Student: The target is plasmid stabilization system protein ParE from Spirosoma: MDYTIAWSDEAKENYRLIALYLLDAFGFSVADKFTDTINSKLRILETMPFIGRRLDNLTAVRKLPLQPYNIIYYAVIERQVIVLNILDSRKIVVS

The starting nanobody, numbered sequentially, is: DVQLVESGGGLVQPGGSLRLSCAASESTISSSNLAWYRQGPGEQRELVAVILKSGLILYADSVKGRFTISRDNAKNMVYLLMSNLRPEDTAVYYCNREKREPWGQGTQVTVSS

This is the structural model for those sequences.
């Protein structure tokens, strides 16, 4: 049985803010590719939720890179993948 | 020759609702990024709502919670449901693919008591 995807409120808002920034700065094509990439990664997590590397200082949290600079942070709880945040990899921000 | 045709505008009282429509002449809108823009008197055209082909929906802060963009792929239509309208929503509303010229004629929305 597959895992279901859930989003924290913070992850939803950051996702929208990044997409809106990309749309405004670089146009629809870049924003659309960003959203396609996220959807593709989440589809993988629905069947292979443990592929993301654990964080050194918060091992319940896993990370999965989004090219070129963003990272999906998530946890697996029961049969859910909970997207905790999406952040710029060059910005050292926990959680 | 691809054209987007806006319709559904009108005169409405504050607090009222309208549904705007955007029809494509030759291509499916399911494979396109589509947005609603508006231009008030003496103002620059501003983004109102976007539906990306990936399905992500984005709204300008000024309309968030009041406007709903949706897509009907079977009918090749995009809609903007406008609720709780305010006088400052008065504008010509345009549907467009990625800010491409030429713009359509738009549809006038007037919110007045």
């Amino acid at each position: 049985m597959d895992y279901t995807i859930a989003w924290s409120d913070e992850a939803k808002e950051n996702y929208r803010l990044i997409a809106l920034y990309l749309l405004d700065a670089f146009g629809f094509s870049v924003a659309d590719k960003f959203t396609d990439t996220i959807n593709s990664k989440l589809r993988i997590l629905e069947t292979m939720p443990f592929i993301g590397r654990r964080l050194d200082n918060l091992t319940a949290v896993r990370k999965l890179p989004l090219q070129p600079y963003n990272i999906i942070y998530y946890a697996v709880i029961e049969r859910q993948v909970i997207v905790l945040n999406i952040l710029d990899s060059r910005k050292i921000v926990v959680s | 020759d691809v054209q987007l045709v806006e319709s559904g505008g009108g005169l409405v009282q504050p607090g009222g609702s309208l549904r705007l429509s955007c029809a494509a002449s030759e291509s499916t809108i399911s494979s396109s990024n589509l947005a609603w823009y508006r231009q008030g008197p003496g103002e620059q055209r501003e983004l109102v709502a976007v539906i990306l082909k990936s399905g992500l929906i984005l709204y300008a802060d000024s309309v968030k919670g009041r406007f709903t963009i949706s897509r009907d792929n079977a009918k090749n239509m995009v809609y903007l449901l406008m609720s709780n309208l305010r006088p400052e929503d008065t504008a010509v509303y345009y549907c467009n693919r990625e800010k491409r010229e030429p713009w359509g004629q738009g549809t006038q929305v007037t919110v007045s008591s």

All structures and outcomes here are computed predictions, not measurements.

Is the binder change L52E+S54D an upgrade over the starting design?

Tutor: No, it's a large predicted downgrade. In the binder's CDR2, L52 rests against target F28 and A31, while S54 hydrogen-bonds to target D32 and T35. The variant has no reliable pose, but two new carboxylates near D32 plausibly repel it.

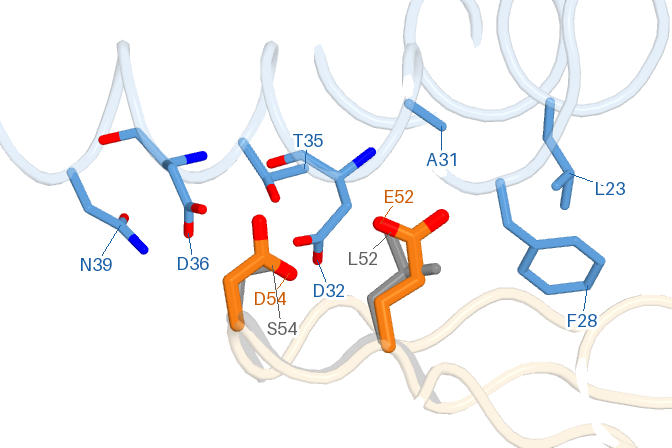
L52E+S54D laid onto the earlier pose near target F28, D32 and T35, with old side chains gray, new ones orange and target residues blue. Each close-up shows one of several predicted models, with close polar atoms joined by dashes; the text follows the consensus of the predictions, so the two can differ.

Student: Is S54N+K99R likely to hurt the interaction?

Tutor: Yes, it's predicted to hurt. Binder K99, in CDR3, only grazes target F28, so the likelier cause is asparagine fitting poorly where serine bonds to target T35. That is a guess, since the changes come together and the new pose is uncertain.

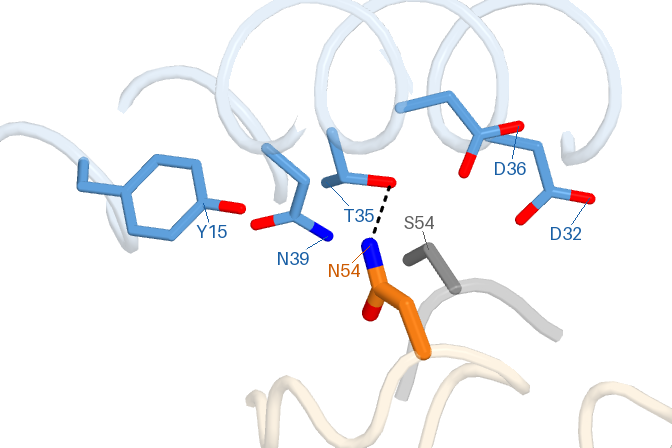
S54N beside target D32, T35 and N39.

Student: Does binding rise after L52F+K53L+L56F?

Tutor: No, predicted binding falls sharply, and no pose is dependable. Binder K53 originally lies against target D32, and L56 against target Y15 and T35. Losing a positive charge or crowding position 56 could matter, but neither can be separated from L52F.

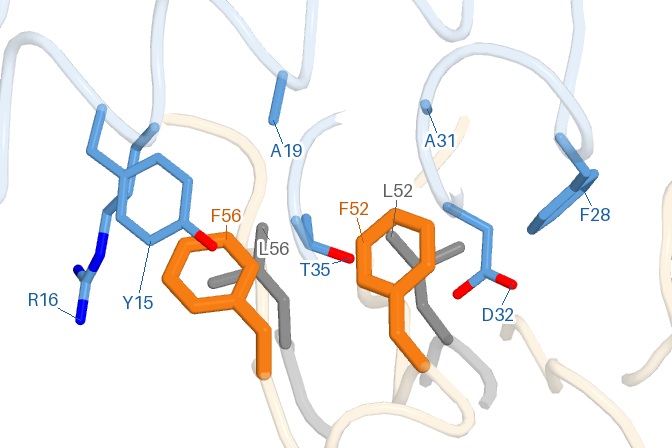
L52F and L56F near target Y15, F28 and T35.

Student: After N33S+K53R, how well does the nanobody bind?

Tutor: Better than before, the predictions say, making this the running best. In CDR1, S33 keeps the contact with target F28 and adds a hydrogen bond to target D32. Binder R53 retains lysine's D32 contacts and adds a salt bridge to target D36. Both seem suited to this acidic patch, so neither gets sole credit.

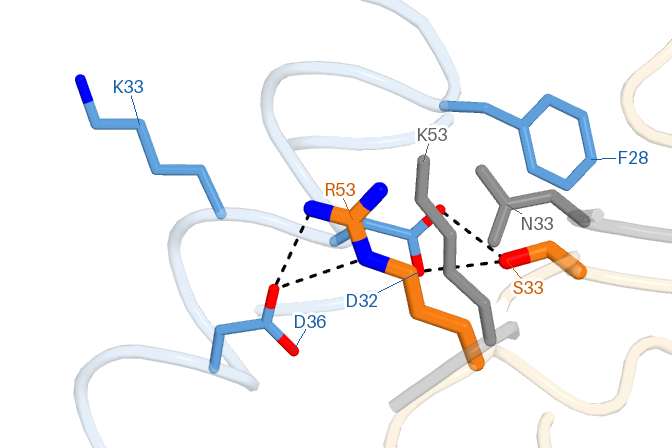
N33S+K53R beside target F28, D32 and D36.

Student: Verdict on L58Y+K99W?

Tutor: Strongly detrimental, as modelled. Binder L58 nestles against target R16, A19 and L20, and K99 now leans on target F28. Bulky rings may fit these spots badly, though the variant can't be placed with confidence.

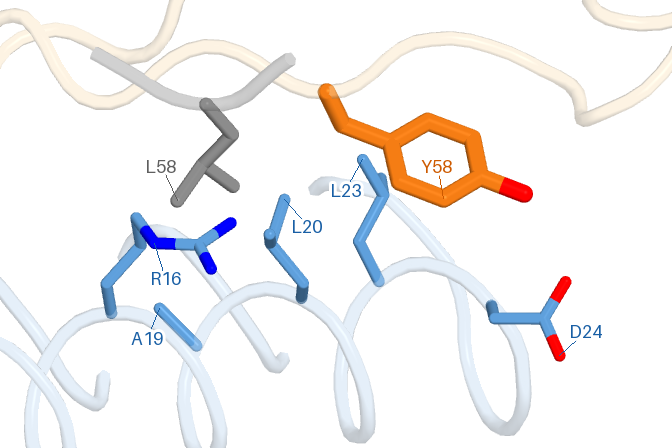
L58Y near target R16, A19 and L20.

Student: Is S33N+R53K+I57P an upgrade over the running best?

Tutor: No, it's a predicted downgrade. Binder N33 keeps serine's contacts, and P57, like isoleucine, only brushes target R16. However, K53 bridges to target D32 instead of D36 and loses its backbone hydrogen bond, while binder S54 packs less against target T35. Those losses may explain the drop.

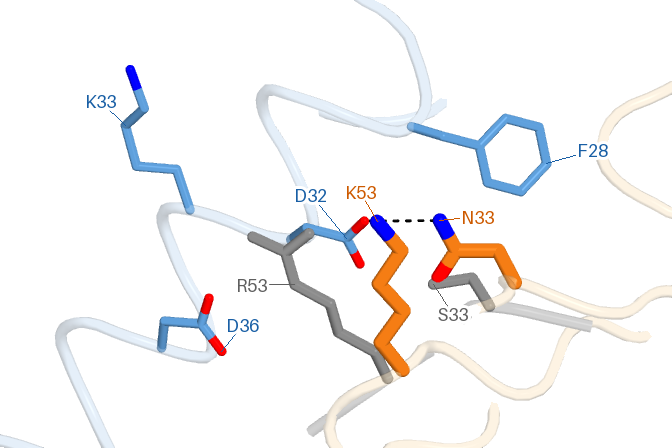
S33N and R53K beside target F28, D32 and D36.

Student: Is S33V+E98G+K99G likely to hurt?

Tutor: Yes, it's expected to hurt badly. All three original residues touch target F28. Valine lacks the hydroxyl for bonding to target D32, and two glycines may loosen CDR3, but there is no trustworthy pose to check this against.

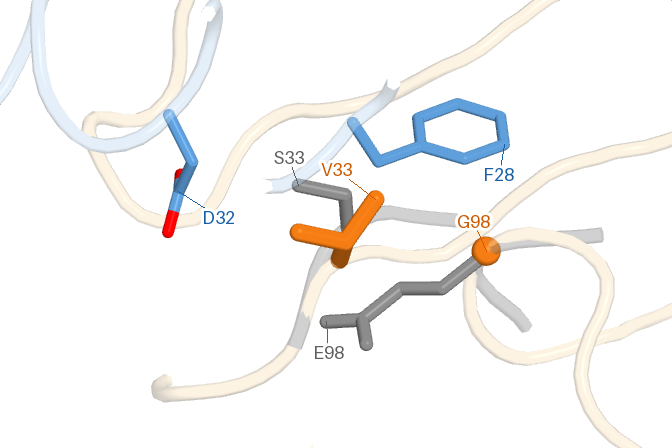
S33V and E98G near target F28 and D32.

Student: Does binding rise after L52W+I57P?

Tutor: Yes, predicted binding rises, and both changes carry forward. Where L52 touches only target F28, W52 spans F28, A31, D32 and T35 and hydrogen-bonds to target Y15, as its broad ring and NH allow. The backbone of binder P57 also bonds to Y15, perhaps helped by proline's rigidity. Binder S54 and L56 reach target N39 and I38 respectively, while R53 trades its backbone bond to target D32 for a salt bridge.

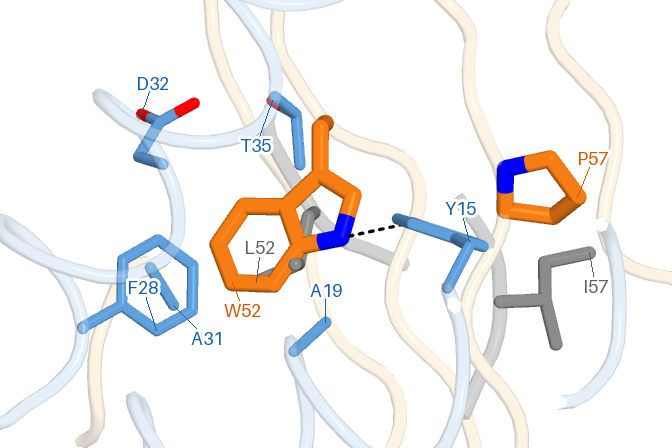
L52W+I57P among target Y15, F28, A31 and T35.

Student: After S33D+V50P, how well does it bind?

Tutor: Far less well, by prediction, with no settled pose. Binder S33 and V50 both sit against target F28. Aspartate could repel target D32, serine's hydrogen-bond partner, and proline could distort the strand leading into CDR2.

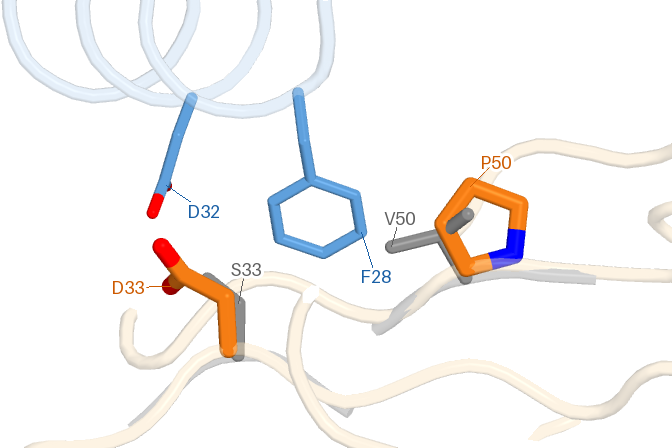
S33D+V50P laid onto the earlier pose near target F28 and D32.

Student: Verdict on A35L+Y59W+E98Q?

Tutor: Predicted to be very detrimental. Binder L35 gains packing against target F28 as V50 loses it, and binder D61 ends up near the similarly charged target E13. W59 keeps the backbone bond to target R16, and Q98 still touches F28. These modest shifts don't explain so large a drop.

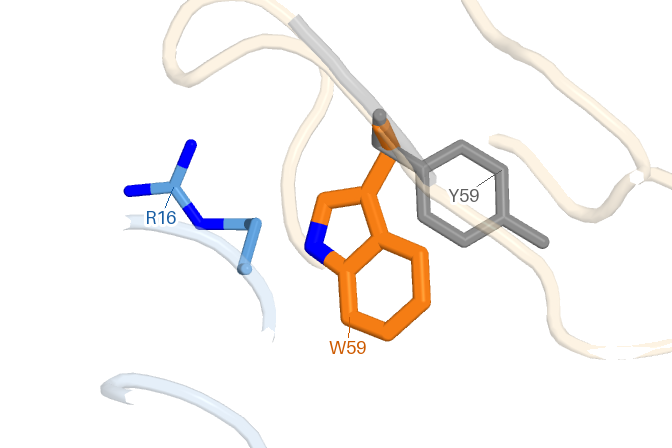
Y59W beside target R16.

Student: Is S54T+P57I an upgrade?

Tutor: No, it's a steep computed downgrade, leaving the pose unresolved. Binder S54 fits against target T35 and N39, and P57 bonds to target Y15. Earlier designs tolerate I57, which casts suspicion on threonine's extra methyl, although proline may matter more alongside W52.

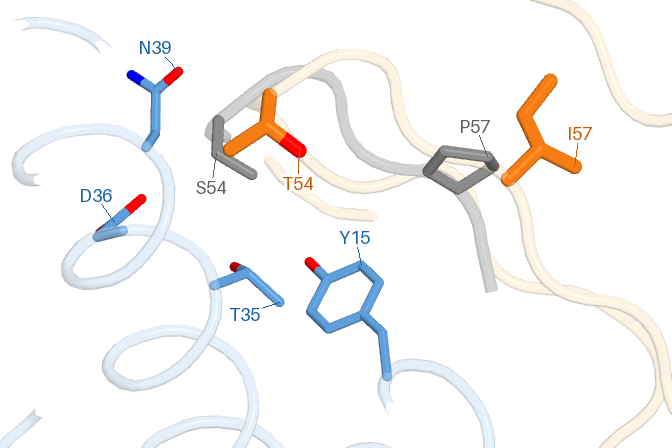
S54T+P57I near target Y15, T35 and N39.

Student: Is S54K+E98F likely to hurt?

Tutor: Yes, severely, according to the predictions. A long lysine replaces the small hydroxyl group bonded to target T35, and phenylalanine replaces a glutamate touching target F28. The new contacts are unclear, but crowding at binder position 54 would fit the other substitutions there.

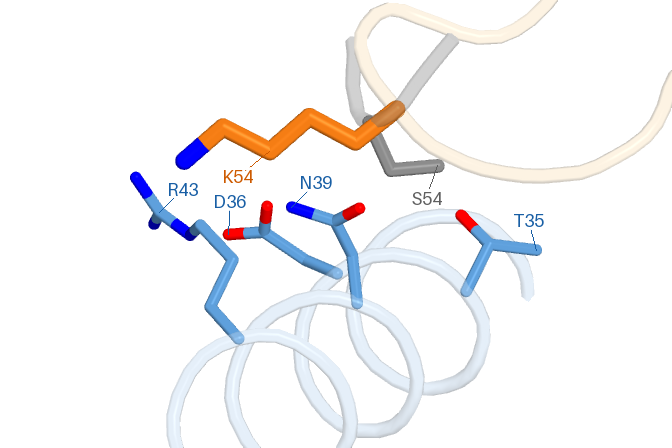
S54K beside target T35, D36 and N39.

Student: Does binding rise after L58Y+Y59F?

Tutor: No, modelled binding falls a long way. Binder Y58 still meets target R16 and L20 but loses A19, and F59 loses the backbone bond to R16. Binder R53 regains its backbone bond to target D32, apparently without compensating. Both trials containing L58Y fare badly, suggesting leucine fits this helical surface better.

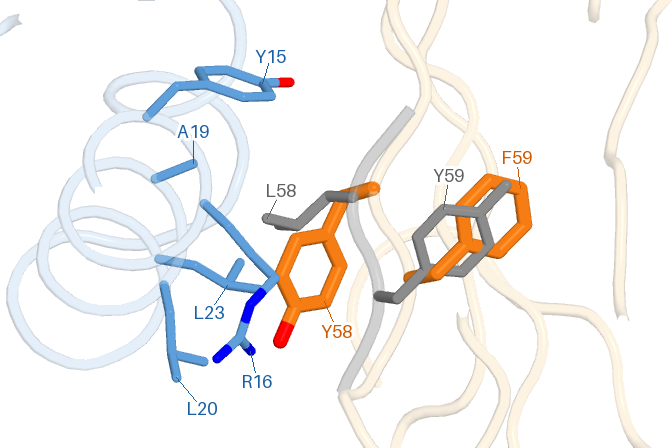
L58Y+Y59F beside target R16, A19 and L20.

Student: After S54T+L56F+P57Y, how well does it bind?

Tutor: It's expected to bind much less well, and no convincing pose emerges. Binder L56 tucks against target Y15, T35 and I38, flanked by hydrogen bonds from S54 and P57. Enlarging all three may overfill a snug region.

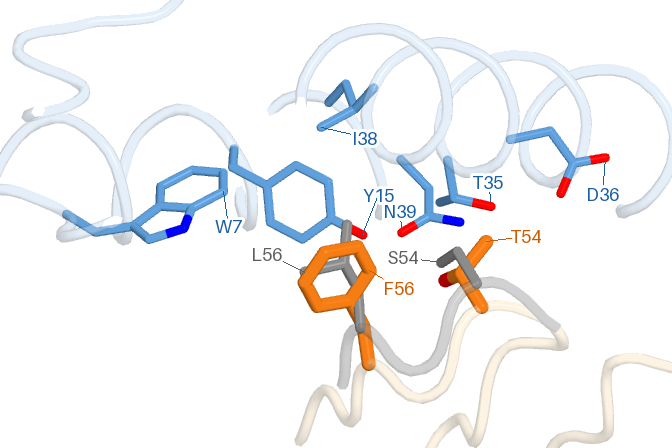
S54T and L56F near target Y15, T35 and I38.

Student: Verdict on S33G+P57F?

Tutor: Heavily detrimental in the predictions. Binder G33 bonds to target D32 through backbone but no longer packs against F28, while F57 keeps the bond to target Y15. Binder R53 swaps its D32 salt bridge for a backbone bond, L58 loses target A19, and K64 loses its bridge to target E13. Such scattered losses suggest the binder shifts.

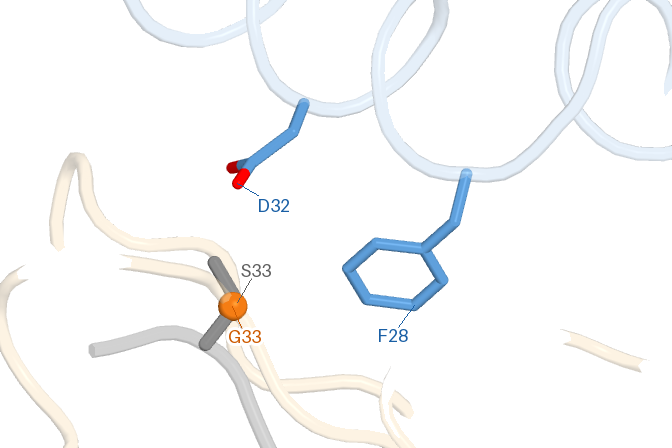
S33G beside target F28 and D32.

Student: Is W52L+R53K an upgrade?

Tutor: No, it's a predicted downgrade. Of tryptophan's target contacts, leucine keeps only A31. Binder K53 still bridges to target D36 but no longer to D32, and S54 and L56 lose packing. Despite new contacts from binder V50 and E98, the result supports keeping W52 and R53 as a pair.

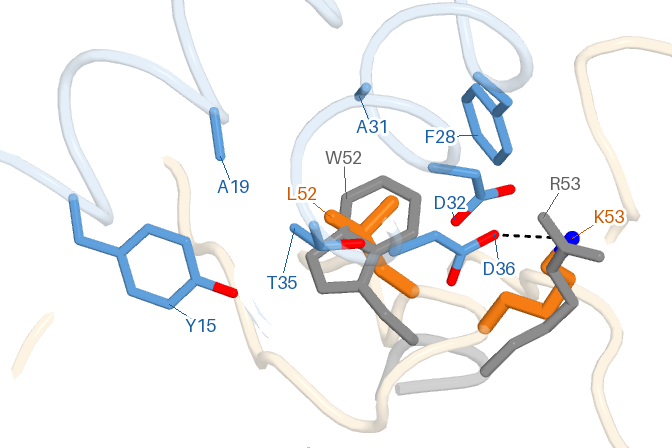
W52L+R53K near target Y15, A31, D32 and D36.

Student: Is T28P+S32L+E98G likely to hurt?

Tutor: No, it's predicted to help, and it becomes the running best. Binder positions 28 and 32 make no steady target contact before or after, and G98 largely lets go of target F28. Framework L47 gains target L23, while R53 packs less against target D32. The contacts don't clearly explain the gain; altered loop shape is one possibility.

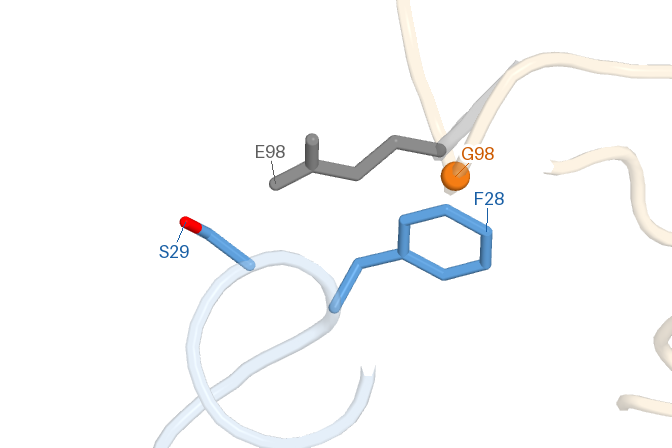
E98G near target F28 and S29.

Student: Does binding rise after I29V+L34I?

Tutor: No, predicted binding stays about flat, so neither change is kept. Binder position 29 has no lasting target contact either way, and position 34 loses only a glancing touch on target F28. Such conservative swaps plausibly leave the interface undisturbed.

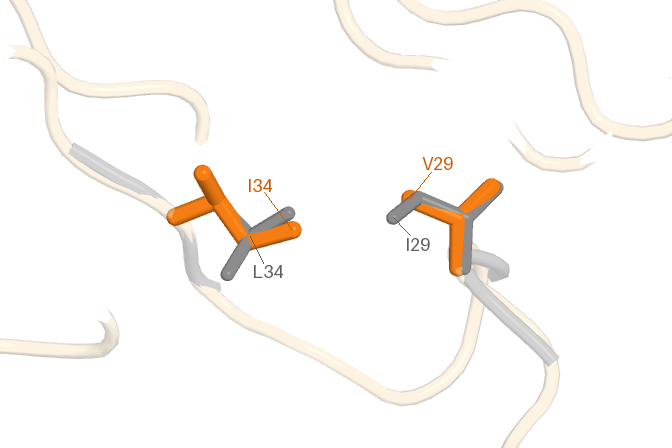
I29V+L34I, with no target residue close enough to draw.

Student: Which design is best overall?

Tutor: The one carrying T28P+S32L+N33S+L52W+K53R+I57P+E98G, which has a confidently modelled interface and is predicted to bind far better than the start: DVQLVESGGGLVQPGGSLRLSCAASESPISSLSLAWYRQGPGEQRELVAVIWRSGLPLYADSVKGRFTISRDNAKNMVYLLMSNLRPEDTAVYYCNRGKREPWGQGTQVTVSS

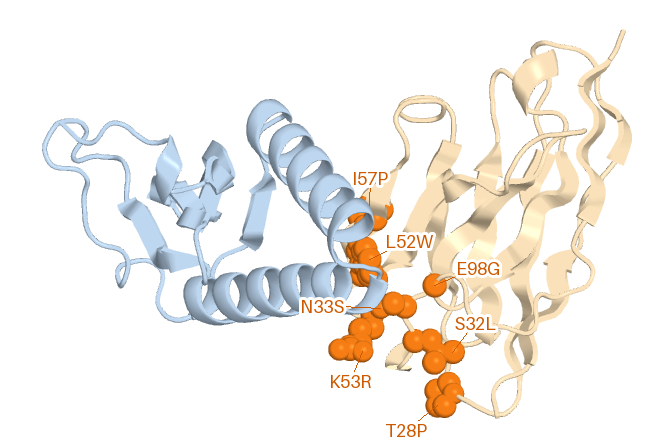
The final complex, with the target pale blue, the binder pale orange and side chains that differ from the start as orange spheres.

Student: What does this target want from a binder?

Tutor: The predictions favor an interface carried by CDR2: a broad, hydrogen-bonding W52 reaching target Y15 and F28, a positive R53 for target D32 and D36, and a small, polar S54 at target T35. Leucines at binder positions 56 and 58 cover the helical surface, while P57 and Y59 make backbone bonds to target Y15 and R16.

Around that core, binder S33, A35 and V50 surround target F28, with S33 also bonding to D32. Framework L47 meets target L23, and binder D61 and K64 pair with target R16 and E13.

The predictions disfavor acids near target D32, larger side chains at binder positions 54, 56 and 58, and losing the neutral polar side chain at 33. Because every trial combines changes, these individual preferences remain inferences.